The target is an acyl carrier protein from Actinomycetes: MPESSDRAEVFEGLAHIISNILKIPLDRITEESRITDLALVESIKLLRIAGKMERQFGIELEDDVLFQKAPLGDIANEVVALRRAARDEQRSAA

The starting binder is a nanobody, numbered straight along its chain: EVQLVESGGGLVQAGDSLRLSCTASGRTSSIKSVAWFRQAPGKEREFVSVIFPRVRVTDYADSVRGRFSISADSAKNTVYLQMNSLKPEDTAVYYCAVSVRPRGGGWEEPSELDHWGQGTQVTVSS

This is the structural model for those sequences.
Amino acid sequence: MPESSDRAEVFEGLAHIISNILKIPLDRITEESRITDLALVESIKLLRIAGKMERQFGIELEDDVLFQKAPLGDIANEVVALRRAARDEQRSAA
Amino acid sequence: EVQLVESGGGLVQAGDSLRLSCTASGRTSSIKSVAWFRQAPGKEREFVSVIFPRVRVTDYADSVRGRFSISADSAKNTVYLQMNSLKPEDTAVYYCAVSVRPRGGGWEEPSELDHWGQGTQVTVSS
């Protein structure tokens, strides 16, 4: 299923970005995790994580997306939705 | 398009203060961050400071932390760099630059910035 593969790719990419920037072992990061439960995080690092996600997934995020304290699975769902919207606009322009 | 104009540079003595301004015009609603860079003679542009105005987050290069302060006046589309306790090593052309979308999370790299001002000279004599 393209949608389930897309979601798995998104969550794995998100987890790697968080692991690298926050120095948290990858196996500690789950869909139920909230960034504030994983580490004490400076606001500048949240913005760096968001920027890496935008670059990797070709999407635009609001600056405060990671400040919302949502579970990472919910953030991944939002990223999947944003990727689909970008693909749909590109297909319409074609 | 976004246009940027820096002002406030000049010649000062070591220990003095200066305030630089960066005023944006054009499609300013697309701006996500504003950064200051500087370039000394014979060197590459280096990161000085950044502000993300919507979330009020700032950062600084270690060489200026504690001496420089970045702030924004959204009503005037202007960002300020307050430079205190200036040293001869701060002598450079100072540039403001902005990031729009998409960004890569590496705002310290000049290649990550989308629009640049013309620069303003700061000279600090001993």

Nothing here is measured in a lab: the structures are computed, and every effect is called from a prediction.

Once E108R+E112I is in the sequence, predicted affinity is far lower than in the parent sequence, the best design so far. In the parent, both glutamates sit in the binder's CDR3 loop and form salt bridges with a target helix, Glu108 with Arg48 and Glu112 with Arg55. The mutant has no reliable bound structure to inspect, but it plausibly suffers from facing one arginine with a like charge and the other with a hydrocarbon.

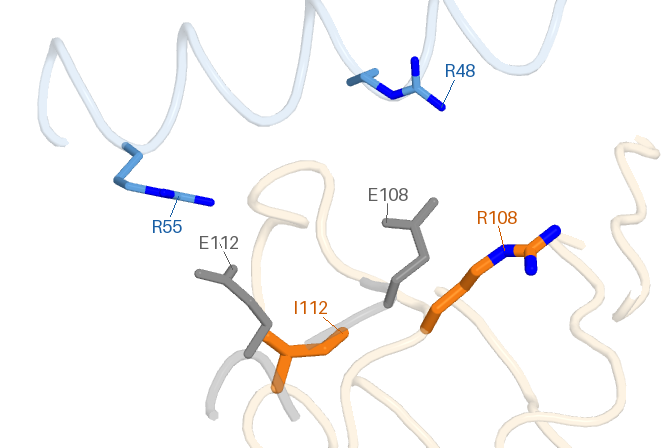
E108R+E112I beside target Arg48 and Arg55, with old side chains in gray, new ones in orange and target residues in blue. Here and below, any dashes link polar atoms that lie close in one sampled model; only those that persist from model to model count as bonds in the text.

Binding-wise, the F52H+R101E mutant is predicted to be badly impaired. The binder's Phe52, in CDR2, normally rests against target Ile44 and Leu47, while its Arg101, in CDR3, pairs with the acidic Glu54, Glu60 and Asp63. The new complex is too uncertain to read. Histidine is a more polar cover for a greasy patch, and glutamate brings negative charge to an already negative area, so either could be responsible.

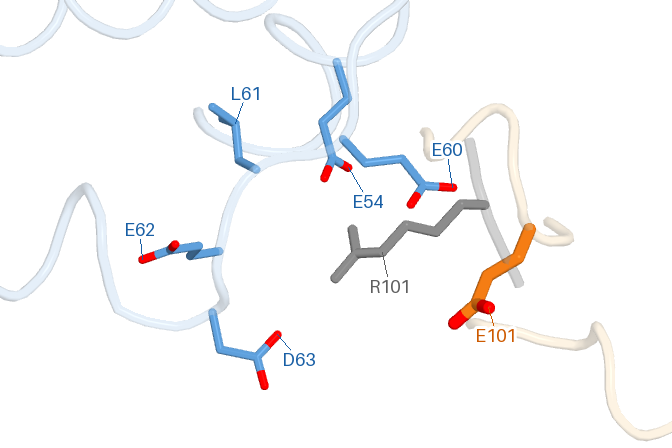
R101E with target Glu54, Glu60 and Asp63.

Introduce R101H+E108K and what you get is a predicted decline in binding. A mostly neutral histidine replaces the arginine that reached the target's acidic cluster, and a lysine replaces the partner of target Arg48. With no dependable placement for this mutant, repulsion between that lysine and Arg48 is a reasonable guess, though the swaps can't be separated.

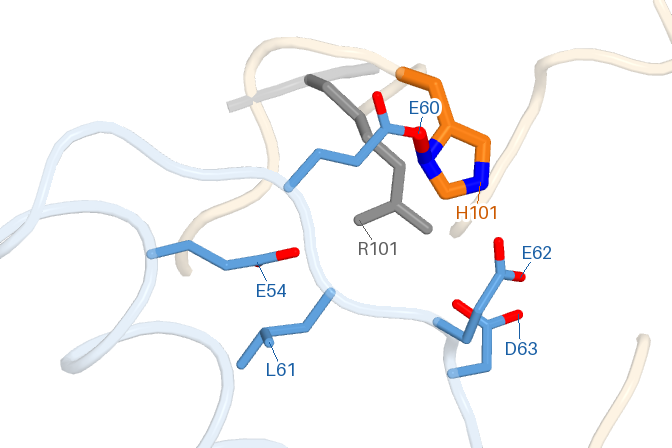
R101H with target Glu54, Glu60 and Asp63.

The G106A+E108R mutant should bind less tightly than the parent sequence, going by the prediction. The binder's Gly106 only grazes target Arg48, and alanine could stiffen the loop there. Again no trustworthy complex emerges. Each mutant with a positive charge at binder position 108 has now fallen behind, which suggests that the salt bridge to Arg48 matters.

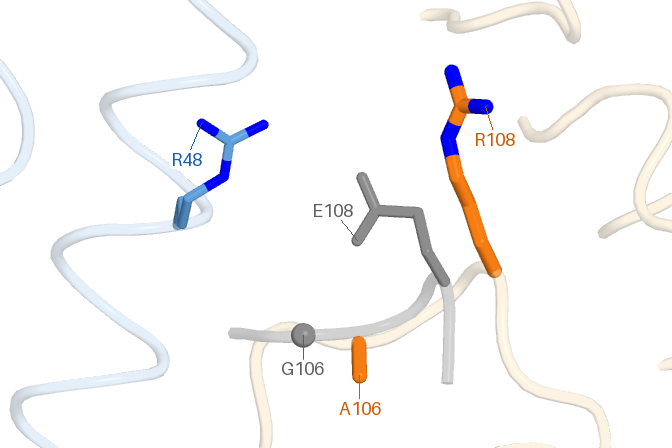
G106A+E108R next to target Arg48.

The short version for P102L+G105M: likely no change in predicted binding. In CDR3, Pro102 hardly reaches the target, whereas Leu102 settles against target Ala50, Glu54 and Asp63 and hydrogen-bonds to Glu54 through its backbone. The binder's Arg54 also finds a salt bridge with target Glu62. Met105, however, lacks the backbone hydrogen bond that Gly105 made to target Arg48. Gains and losses may cancel, and the starting sequence remains the parent.

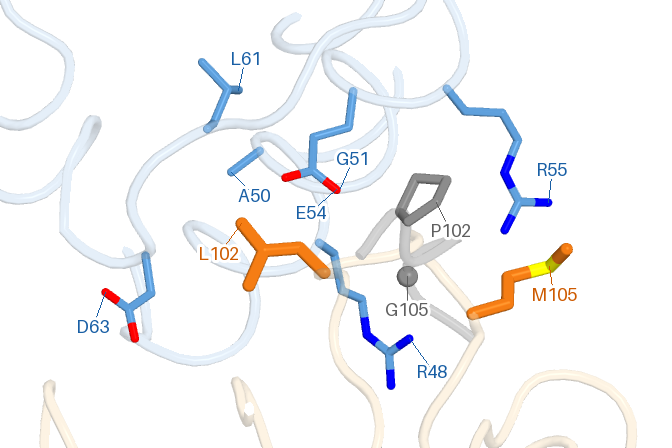
P102L+G105M, with the old binder laid onto the new pose, near target Arg48, Ala50, Glu54 and Asp63.

The modelled grip of the F52L+G106H mutant on the target loosens sharply, and its position becomes uncertain. Leucine keeps binder position 52 hydrophobic but lacks the broad ring that covered target Ile44 and Leu47. Histidine adds bulk where a flexible glycine skimmed target Arg48. Poorer packing, a disturbed loop or both could explain the drop.

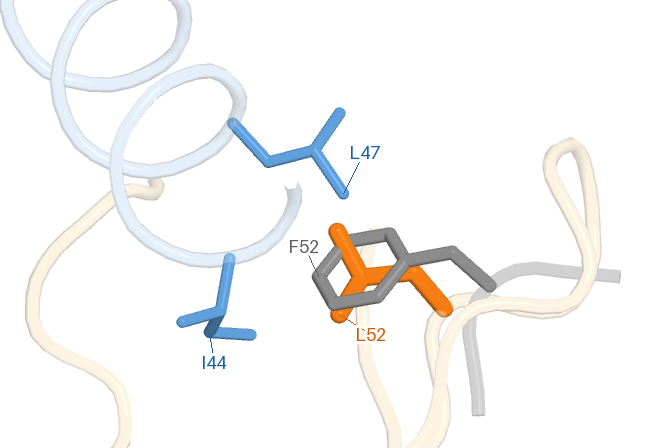
F52L against target Ile44 and Leu47.

Once K32R+P102L is in the sequence, predicted affinity is higher. Lys32, in the binder's CDR1, only brushed target Asp63. Arg32 forms salt bridges with Glu54 and Asp63 and hydrogen-bonds to the backbone of Leu61, the kind of network that arginine's wide, flat tip suits. Leu102 lies over target Ala50, Gly51 and Glu54, where small residues leave room on the helix, and again bonds to Glu54 through its backbone. The binder's Arg54 now pairs with target Asp63 as well. Both swaps are carried forward as the new parent sequence.

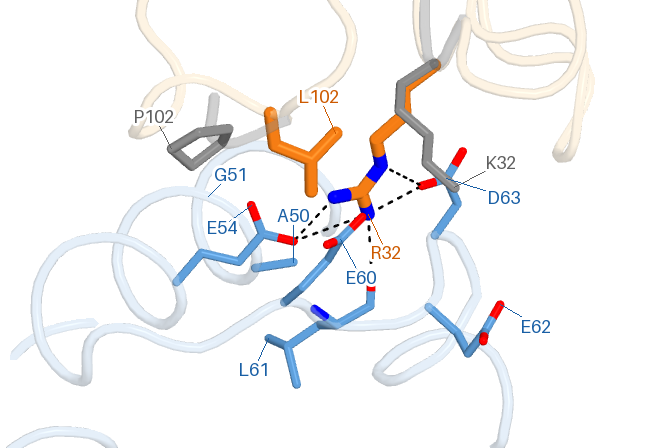
K32R+P102L, with the old binder laid onto the new pose, among target Ala50, Gly51, Glu54, Leu61 and Asp63.

Binding-wise, the R32M+E112G mutant is predicted to be about unchanged. Met32 trades the arginine's polar network for packing against target Glu62 and Asp63, and Gly112 gives up the salt bridge to target Arg55. The binder's Phe52 also slips off target Ile44, and its Leu102 loses the backbone bond. Other binder arginines may compensate, since Arg101 picks up target Glu54 and Arg54 picks up target Glu62. The parent sequence stays.

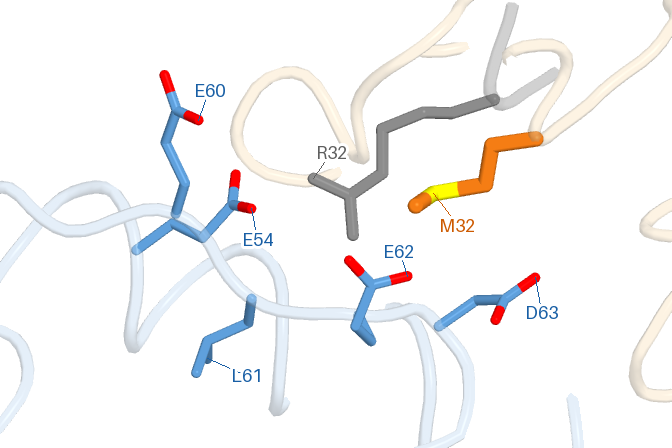
R32M near target Glu54, Leu61, Glu62 and Asp63.

Introduce F52L+V100P and what you get is a steep decline in predicted binding, with no credible bound arrangement. The binder's ring over target Ile44 and Leu47 is gone again. Its Val100 makes only glancing contact with target Glu60, but a proline there could reshape CDR3. Leucine at position 52 has now fared badly with different partner swaps, which casts suspicion on it.

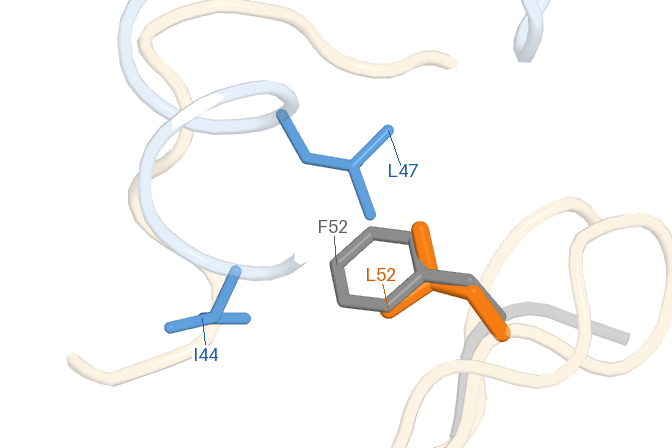
F52L beside target Ile44 and Leu47.

The V100D+L102P mutant should, by prediction, bind about as well as the parent sequence. Asp100 makes no lasting contact where valine just skimmed target Glu60. The restored Pro102 touches target Glu54 but gives up Ala50, Gly51 and the backbone bond, and the binder's Arg54 loses its salt bridge to target Asp63. The contacts don't explain why this costs so little, but leucine at 102 seems dispensable here. Neither swap is kept.

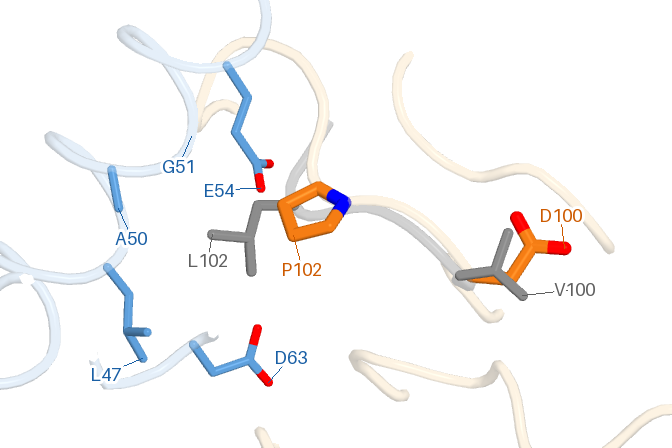
V100D+L102P with target Ala50, Gly51, Glu54 and Asp63.

The short version for F52Y+L102I: likely much worse binding in the prediction. Ile102 keeps leucine's contacts and adds target Leu47 and Asp63. Tyr52, though, holds Leu47 without reaching target Ile44. Meanwhile the binder's Trp107 comes off Leu47 and its Gly105 loses the bond to target Arg48. The added hydroxyl or isoleucine's branching may unsettle the fit around the hydrophobic patch, so extra contacts at one position are no guarantee of a better interface.

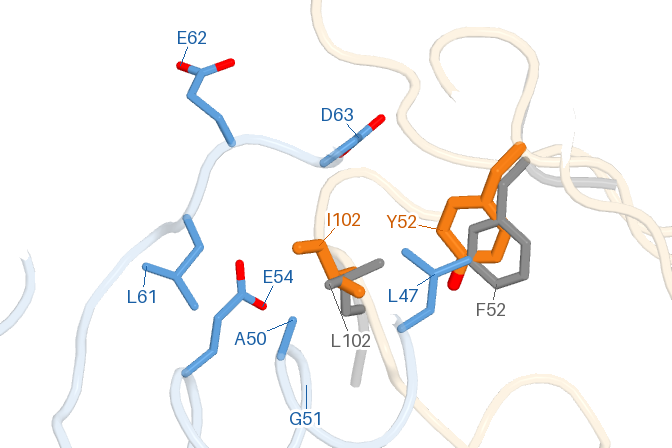
F52Y+L102I with target Leu47, Ala50, Gly51, Glu54 and Asp63.

The modelled grip of the R103N+E109I mutant on the target tightens. The contacts offer no explanation: Asn103 grazes target Arg55 just as Arg103 did, and binder position 109 has no stable contact as either glutamate or isoleucine. Removing a positive charge near Arg55 might ease repulsion, or the swaps might favor a better CDR3 shape. Both join the parent sequence.

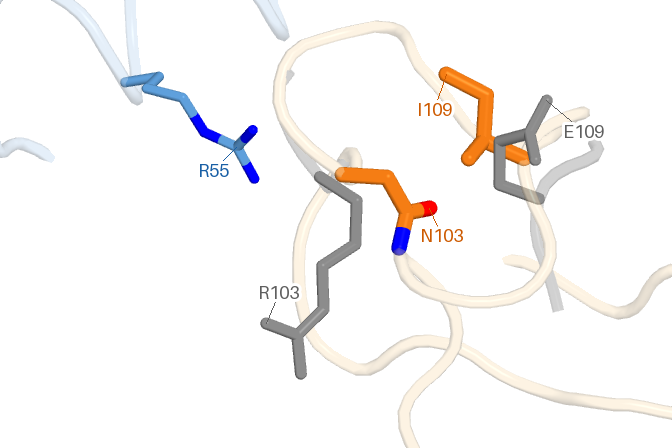
R103N+E109I near target Arg55.

Once R32N+E112Q is in the sequence, predicted affinity is lower. The short, neutral Asn32 only brushes target Asp63, where arginine engaged Glu54, Glu60, Asp63 and the Leu61 backbone. Gln112 reduces the salt bridge with target Arg55 to a hydrogen bond. The binder's Arg101 takes up target Glu54 and its Asn103 bonds to Arg55, but its Arg54, Val55 and Leu102 all shed contacts. Since the mutant with methionine at 32 and glycine at 112 held level, reach at position 32 may matter as well as charge.

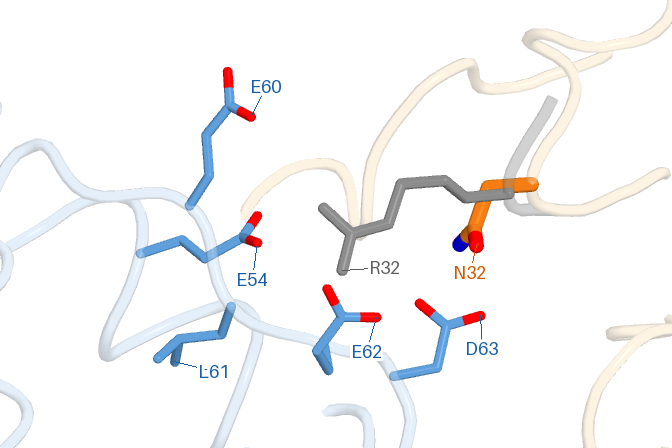
R32N near target Glu54, Glu60, Leu61 and Asp63.

Binding-wise, the L102Y+N103D mutant is predicted to be severely impaired. Asp103 gains a salt bridge with target Arg55, and Tyr102 lies against target Leu47 and Asp63, hydrogen-bonding to the latter. But the tyrosine abandons leucine's place over Ala50, Gly51 and Glu54, along with the backbone bond, and the binder's Val55 loses target Asp64. The ring may be too large for that spot, although the aspartate could share the blame.

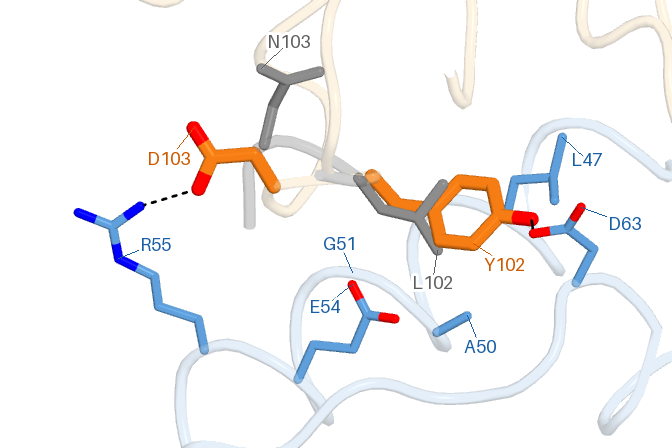
L102Y+N103D among target Leu47, Ala50, Gly51, Glu54, Arg55 and Asp63.

Introduce V57G+L102R and what you get is a large predicted decline in binding. The binder's Val57, in CDR2, nestles against target Ser43, Ile44, Leu47 and Phe67, and glycine has no side chain to fill that space. Arginine at 102 puts a long, charged group where leucine lay against the helix. The mutant can't be placed with any certainty, but lost hydrophobic packing is a likely contributor.

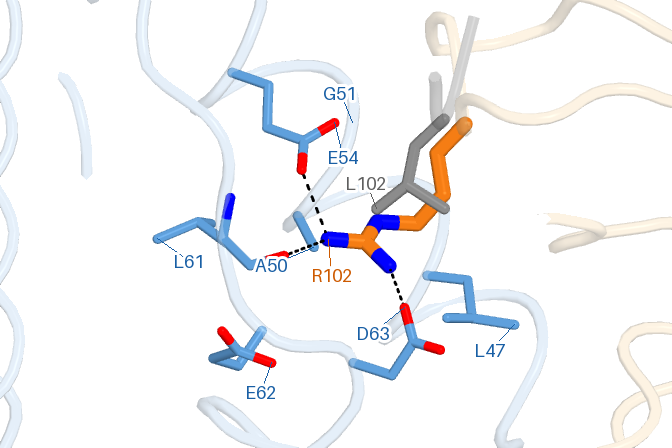
L102R with target Leu47, Ala50, Gly51 and Glu54.

The R101H+L113Y mutant should bind more tightly than the parent sequence, according to the prediction. His101 gives up arginine's salt bridge to target Glu60 and only grazes Glu54, while binder position 113 stays off the target before and after. Elsewhere, the binder's Asp59 gains a salt bridge with target Arg48, and its Gly104 loses a backbone bond to target Lys52. These contacts don't clearly account for the gain. Unlike the earlier His101 mutant, this one retains Glu108 and has Arg32 covering the acidic cluster, which may make Arg101 expendable. Both swaps are kept.

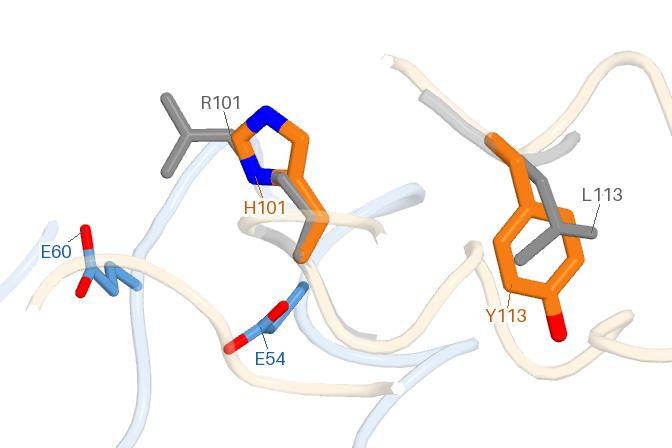
R101H+L113Y with target Glu54 and Glu60.

That makes the overall best design K32R+R101H+P102L+R103N+E109I+L113Y. It has a confidently modelled interface and is predicted to bind far better than the starting nanobody.

Its sequence is: EVQLVESGGGLVQAGDSLRLSCTASGRTSSIRSVAWFRQAPGKEREFVSVIFPRVRVTDYADSVRGRFSISADSAKNTVYLQMNSLKPEDTAVYYCAVSVHLNGGGWEIPSEYDHWGQGTQVTVSS

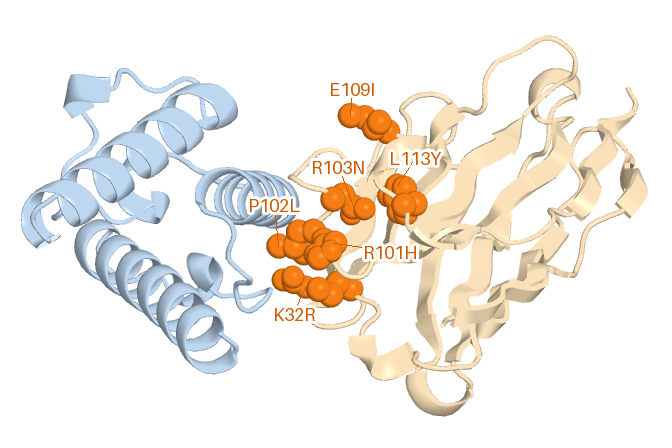
The whole final complex, with the target in pale blue, the binder in pale orange and the side chains that differ from the start as orange spheres.

The predictions favor a binder that covers the target's hydrophobic Ile44 and Leu47 and matches the charges on either side. The binder's Phe52, Val57 and Trp107 provide the cover, with Val55 extending it toward target Phe67. Glu108 and Asp59 meet target Arg48, helped by the backbone of Gly105, while Glu112 meets target Arg55 but looks more negotiable. At the acidic patch around target Glu54 and Asp63, long positive side chains suit binder positions 32 and 54, and position 101 then need not be charged. Over target Ala50 and Gly51, leucine fits at binder position 102, and proline is tolerated.

Because the swaps all come in pairs, the warnings are inferences. The predictions argue against replacing the binder's Phe52, even with leucine or tyrosine, and against a positive charge at 108, a negative one at 101, glycine at 57, asparagine at 32, or isoleucine, tyrosine or arginine at 102.